Changing an antibody Fv against a CIAO1 homolog

The target was a probable cytosolic iron-sulfur protein assembly protein, the CIAO1 homolog (isoform X1) of Acropora millepora, possibly one domain of it: MSGCLALLQTLKGHQDRIWSLSWNPSGTLLASCSGDKTIRVWGKEDDQWVCKTILEDGHQRTIRSVDWSPSGTCLASASFDATVCIWDNNSGEFESNATLEGHENEVKSVAWSPSGSLIATCGRDKSVWIWEVQEDNEYECASVLHSHSQDVKRVTWHPNKEILASCSYDDTIKFYKEDDDDWSCFDTLEGHEATVWAISFDSTGDKLGAS

The starting antibody Fv, numbered sequentially along each chain, was: VH: EVQLQESGPSLVKPSQTLSLTCSVTGDSIIDKSLSWIRKFPGNKLEYMGYIIGYGYTFYHPSLKSRISITRDTSKNQYYLQLNSVTTEDTATYYCARSRGYYWGQGTSVTVSS VL: DIVLTQSPATLSVTPGDSVSLSCRASQSVPKFFHWYQQKSHESPRLLIKYASELVSGIPSRFSGSGSGTDFTLSINSVETEDFGMYFCQQRRVGLHTFGGGTKLEIK

Predicted complex (target, then binder):
Amino acid sequence: MSGCLALLQTLKGHQDRIWSLSWNPSGTLLASCSGDKTIRVWGKEDDQWVCKTILEDGHQRTIRSVDWSPSGTCLASASFDATVCIWDNNSGEFESNATLEGHENEVKSVAWSPSGSLIATCGRDKSVWIWEVQEDNEYECASVLHSHSQDVKRVTWHPNKEILASCSYDDTIKFYKEDDDDWSCFDTLEGHEATVWAISFDSTGDKLGAS
Amino acid sequence: EVQLQESGPSLVKPSQTLSLTCSVTGDSIIDKSLSWIRKFPGNKLEYMGYIIGYGYTFYHPSLKSRISITRDTSKNQYYLQLNSVTTEDTATYYCARSRGYYWGQGTSVTVSS
Amino acid sequence: DIVLTQSPATLSVTPGDSVSLSCRASQSVPKFFHWYQQKSHESPRLLIKYASELVSGIPSRFSGSGSGTDFTLSINSVETEDFGMYFCQQRRVGLHTFGGGTKLEIK
């Protein structure tokens, strides 16, 4: 009756399932990733959303997750080809400038930390990887965490602290923090509590319940 | 309290393999990192490499052809192997956790015929 | 390789003096720059991380500064327990190097 959402526009172009969306920090660009192995970047022209560019040739399989860096200058993409690509827009066009390798199976989620200094990745190998963002488009693996007993389906950062959350098909949510340059799991939500937490998490995207 | 202790031979002949153990007490190593660092006569420190979860390793390029870092989580131990040693590998060898927050006591190794 | 050059090689001081130890990198290094102390017959001890962050439990008379290629460790009012070796370290991707050290000794 009132206060409902209204459809503004339908964006078409991808040739397969769309798995994930990400807004740039300013809210002016939307990134989408798909089973067609591409990322599309959408923006407004003349009060209409249009595809501004298509990022292709970085991945050999489905792109499952995409995320903007906090600066808005980079995208990270996670793929079923076991890699993560970093796409840099500093030259005015997005170019693949790094590939993060190490996962032994499908990568299902990628997330930049709020400071932009870290990237978290996770996937079918049941691991969570934490990468340090170095200067000159270099990335160093800082930690590999094997706390989950099943595929890890998503990672997300606390909006204001360097606290990472992961959720898995093992019906848990796990929380990680850094101590003395090492990362470790410090809390686990299980069963019914984990299910409720995952729902709240998915609906807001920006909040961790415990922090 | 986390403690690290290096152990192994104090004398190794040239061309042989140096093998050292780092034993960790007070915490599990399953999700932790460990570095091997050596100090030459003359007080020069050299970072050799490190290992993180699931045995993923990073070696200094000058050593990568002859170094191996491994671990055994059931024994809570890390291992260093350095092949084809020479007298220039004479040093005190340290294991260090968290890339330098916790250091073992060090073990002196002499390479001599 | 990134070379870290520490100066002076030896610094002789009287307790109560304030000192500065220099570390210069052959090329710019990221924020992953650290200072260690090693006393006689002891293992290295981390003092300063990320160029300027004092490690928990280290006395406040220690401080660090600098960026890019030039870094400084300062000790305000040296105490007798501070004598020993001081090393800088950088850890850029896959290449972790130490400086040659500065010996702080009693005059």

The site spanned target strands from Trp129 to Leu145 and from Asp182 to Ser184, with neighboring loops, and was rich in glutamate and aspartate. Nothing was tested at the bench, so all structures and binding effects here are predictions.

Design 1. With heavy glycine 55 changed to arginine, the Fv was predicted to bind far more tightly. This CDR-H2 glycine had made no steady contact, whereas arginine formed a salt bridge with target Glu104. Reaching that carboxylate probably outweighed the loss of a hydrogen bond between heavy Ser33 and target Asp182. This became the current lead.

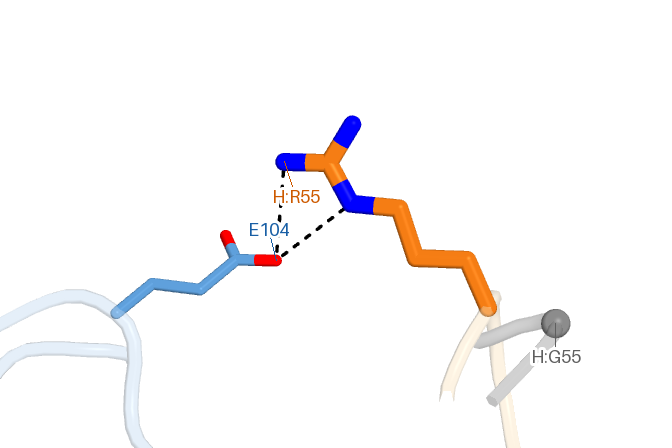
Heavy glycine 55 to arginine near target Glu104, with the old side chain gray, the new one orange and target residues blue. Each close-up shows one of several predicted models, with close polar atoms joined by dashes; only those that persist from model to model count as bonds in the text.

Design 2. Changing light arginine 92 to lysine left predicted binding about the same. In CDR-L3, arginine had formed salt bridges with target Asp136 and Glu138, while lysine only rested against Glu138. Keeping a positive charge nearby may have been enough. The current lead stayed.

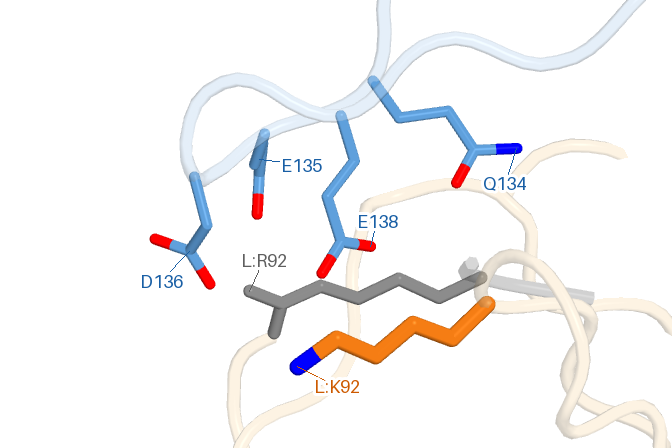
Light arginine 92 to lysine, with target Gln134, Glu135, Asp136 and Glu138.

Design 3. Heavy arginine 55 to glycine, together with light valine 93 to asparagine, underperformed in silico and was dropped. Asparagine kept valine's backbone hydrogen bond to target Gln134 and its packing against Glu138. Glycine gave up the Glu104 salt bridge, the likelier cause given design 1, although light Arg92 also lost its bridge to Glu138.

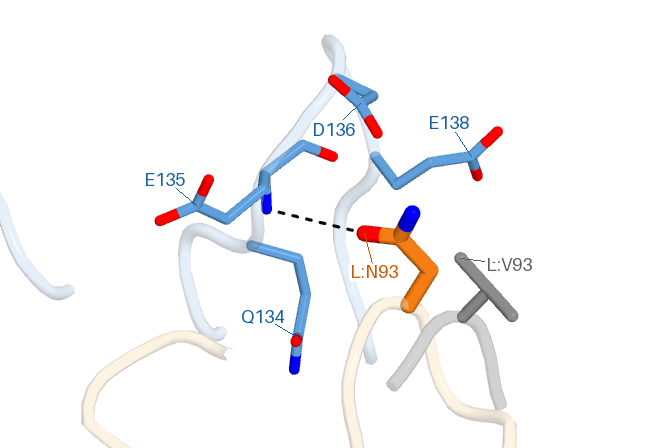
Light valine 93 to asparagine, with target Gln134, Glu135, Asp136 and Glu138.

Design 4. Heavy tyrosine 54 to leucine, heavy arginine 55 to glycine and light valine 93 to asparagine gave a far poorer predicted binder than the current lead. The Fv could not be placed reliably on the target. Only the leucine distinguished this from design 3, suggesting it added to the damage, though the tyrosine's faint contact with target His146 hardly explains why.

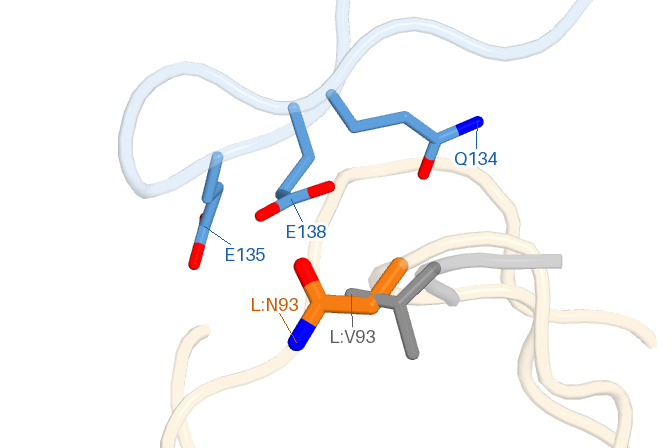
Light valine 93 to asparagine, with target Gln134, Glu135 and Glu138.

Design 5. Light valine 93 to alanine was computed to be roughly neutral and was not kept. Alanine preserved both the backbone hydrogen bond to target Gln134 and the packing against Glu138. This position seemed to work mainly through its backbone, with little need for valine's branches.

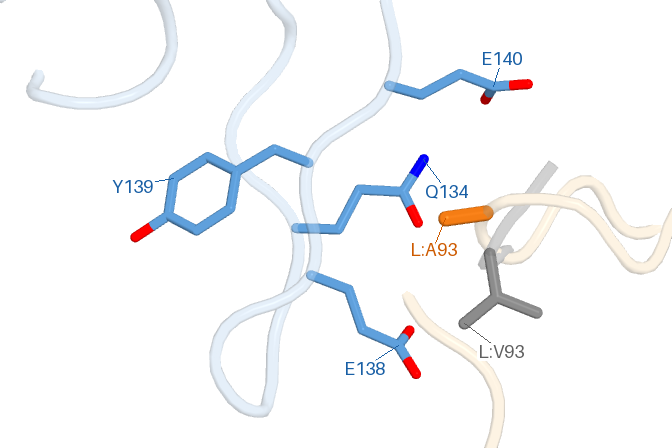
Light valine 93 to alanine, with target Gln134, Glu138, Tyr139 and Glu140.

Design 6. Combining heavy tyrosine 50 to phenylalanine, heavy tyrosine 101 to aspartate and light lysine 49 to aspartate was computed to be highly unfavorable. No dependable model of the complex emerged, and the current lead stood. Phenylalanine lacked the hydroxyl that had bonded to target Glu140, and aspartate replaced a ring lying against target Asp180 and Asp181. The light framework lysine had no steady contact, but reversing its charge made the Fv more negative still. Repulsion was plausible, though no single change could be blamed.

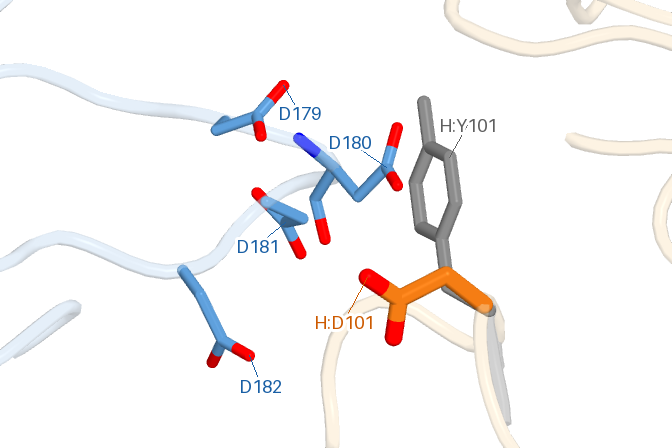
Heavy tyrosine 101 to aspartate, laid onto the earlier design's pose, with target Asp179, Asp180, Asp181 and Asp182.

Design 7. After light serine 28 was changed to tyrosine, the Fv was expected to bind about as well as before. The CDR-L1 serine had only grazed target Glu135, and the larger ring settled against it. Meanwhile heavy Ser98 and Tyr102 lost hydrogen bonds to target Asp180, perhaps offsetting any gain. The change was not carried forward.

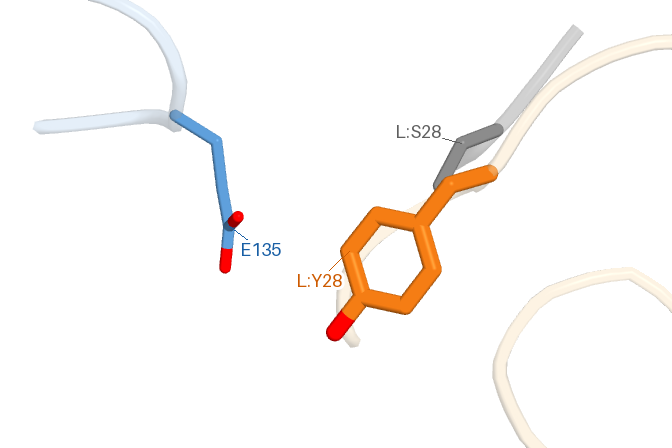
Light serine 28 to tyrosine, with target Glu135.

Design 8. Light lysine 31 to arginine, paired with light valine 93 to glycine, performed on a par with the current lead in silico. Like the lysine, arginine merely brushed target Ser117. Glycine lost the packing against Glu138 but held the bond to Gln134, again suggesting that the backbone was what counted. Neither change was kept.

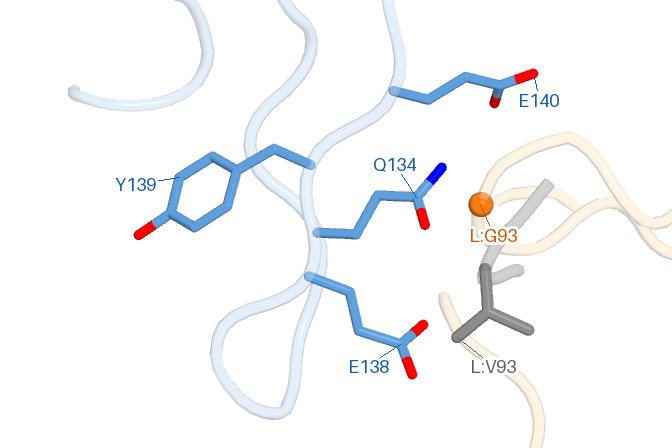
Light valine 93 to glycine, with target Gln134, Glu138, Tyr139 and Glu140.

Design 9. Changing heavy aspartate 31 to glycine yielded a design predicted to bind far more weakly. The CDR-H1 aspartate had packed against target Leu145 and hydrogen-bonded to Ser147 and the His146 backbone. Glycine only skimmed Val144 and His146, and more distant bonds to target Asp180 and Glu140 also disappeared. Even on an acidic target, this aspartate appeared to be an anchor, probably because its own partners were not acidic. It stayed in place.

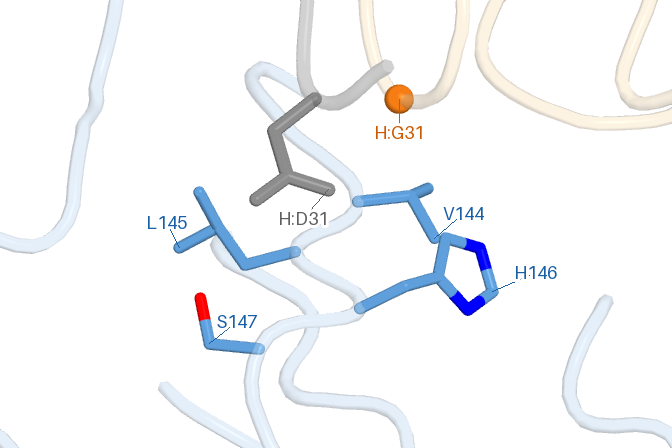
Heavy aspartate 31 to glycine, with target Val144, Leu145, His146 and Ser147.

Design 10. Light arginine 92 to tyrosine made a poorer predicted binder and was set aside. Tyrosine lay against target Gln134 and Glu135 and bonded to the Glu135 backbone, but the salt bridges to Asp136 and Glu138 were gone. Light Arg91 also lost its bridge to target Glu132. Since lysine had been tolerated, positive charge seemed to matter more here than added packing.

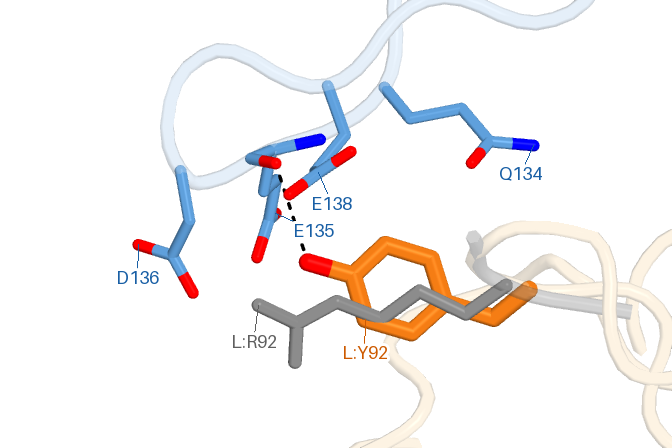
Light arginine 92 to tyrosine, with target Gln134, Glu135, Asp136 and Glu138.

Design 11. With heavy tyrosine 54 to arginine and heavy tyrosine 101 to arginine, the Fv outperformed the current lead in silico and replaced it. Heavy Arg54 traded a faint contact with target His146 for a salt bridge to Glu104. In CDR-H3, Arg101 formed salt bridges with target Asp180 and Asp181, where the ring had only packed. Light Lys49 also reached Asp181, while heavy Ser98 and Tyr102 lost hydrogen bonds to Asp180. Charge pairing probably drove the gain, but neither arginine was tried alone.

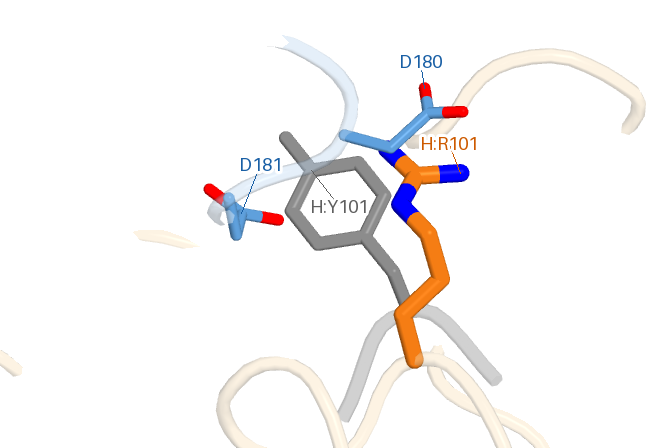
Heavy tyrosine 101 to arginine, with target Asp180 and Asp181.

Design 12. Heavy tyrosine 102 to phenylalanine plus light arginine 91 to lysine was expected to give a much weaker binder. Phenylalanine lost an already marginal contact with target Asp180. Light Arg91 had bridged to target Glu132 and Glu140, but lysine scarcely reached either. Arginine's longer reach and broad guanidinium group may have been needed, although the two changes were not separated. Both were dropped.

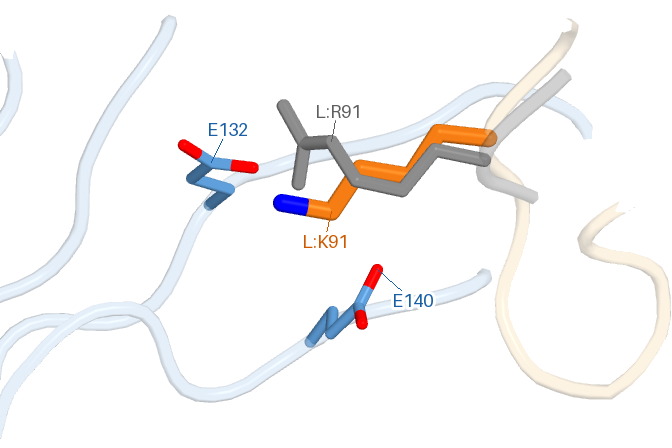
Light arginine 91 to lysine, with target Glu132 and Glu140.

Design 13. Three heavy changes, tyrosine 50 to isoleucine, arginine 54 to glutamate and tyrosine 56 to phenylalanine, were together computed to be unfavorable. Isoleucine lost the hydrogen bond to target Glu140, and glutamate gave up the salt bridge to Glu104, which it might instead repel. Phenylalanine still packed against target Gly102, Trp129 and Cys141, but no longer Trp131. Any of these losses could have contributed, and the current lead remained.

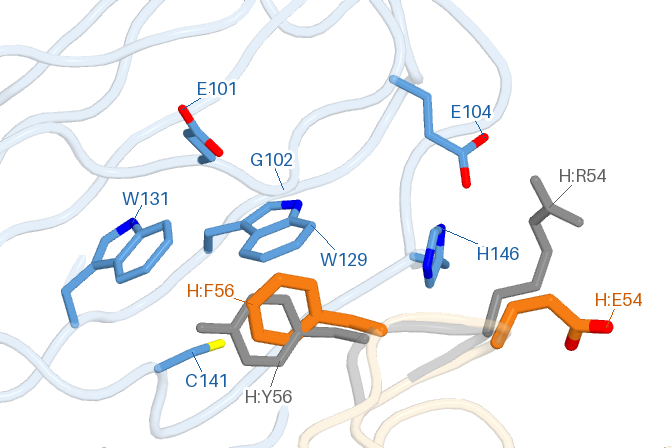
Heavy tyrosine 56 to phenylalanine and arginine 54 to glutamate, with target Glu101, Gly102, Glu104, Trp129, Trp131, Cys141 and His146.

Design 14. Three light changes, proline 30 to glycine, arginine 92 to lysine and valine 93 to glycine, produced a better predicted binder, which became the current lead. Where proline had packed against target Glu135, glycine made a backbone hydrogen bond, and light Ser28 bonded to Glu135 too. Light Lys92 kept the Asp136 salt bridge and lay along Glu135, Asp136 and Glu138, while light Gly93 retained the bond to Gln134. The lysine and Gly93 had appeared in neutral designs on an earlier lead, which hinted at Gly30 or a combined effect without proving either.

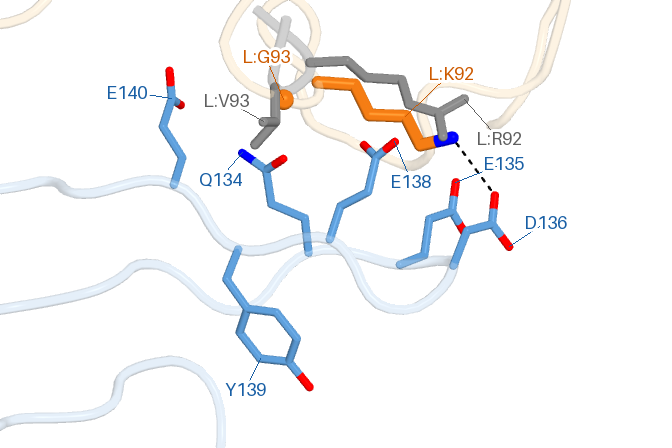
Light arginine 92 to lysine and valine 93 to glycine, with target Gln134, Glu135, Asp136, Glu138, Tyr139 and Glu140.

Design 14 was the best overall and was predicted to bind far more tightly than the start, with a confidently modelled interface. It carried heavy Arg54, Arg55 and Arg101 and light Gly30, Lys92 and Gly93: VH: EVQLQESGPSLVKPSQTLSLTCSVTGDSIIDKSLSWIRKFPGNKLEYMGYIIGRRYTFYHPSLKSRISITRDTSKNQYYLQLNSVTTEDTATYYCARSRGRYWGQGTSVTVSS VL: DIVLTQSPATLSVTPGDSVSLSCRASQSVGKFFHWYQQKSHESPRLLIKYASELVSGIPSRFSGSGSGTDFTLSINSVETEDFGMYFCQQRKGGLHTFGGGTKLEIK

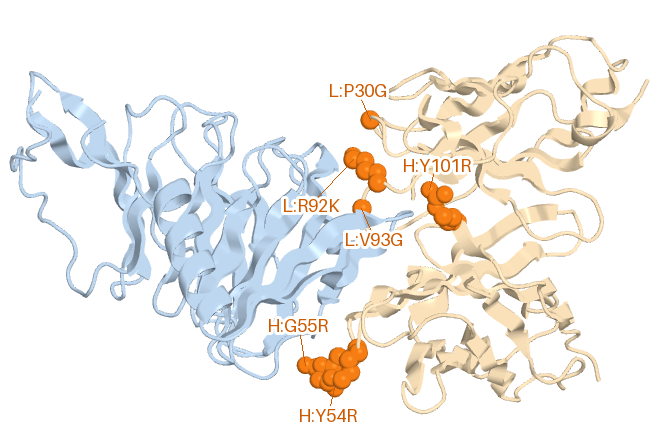
The final complex, with the target pale blue, the Fv pale orange and side chains that differ from the start as orange spheres.

The predictions favored positive side chains facing the target's acids: arginine at heavy 54 and 55 for Glu104, arginine at heavy 101 for Asp180 and Asp181, and lysine or arginine at light 92 for Asp136. Heavy Arg97, heavy Arg99 and light Lys49 also formed salt bridges in the final model. Light 91 fared best as arginine, though it finally bonded to target Gln134 through its backbone.

Elsewhere, the predictions supported aspartate at heavy 31 beside target Leu145 and His146, a tyrosine hydroxyl at heavy 50 for Glu140, and an aromatic ring at heavy 56 against Trp129 and Cys141. Glycine sufficed at light 30 and 93, whose backbones bonded to the target. They argued against stripping the heavy 31 side chain, removing the charge at light 92 and, on evidence from combined changes only, placing acids at heavy 54, heavy 101 or light 49.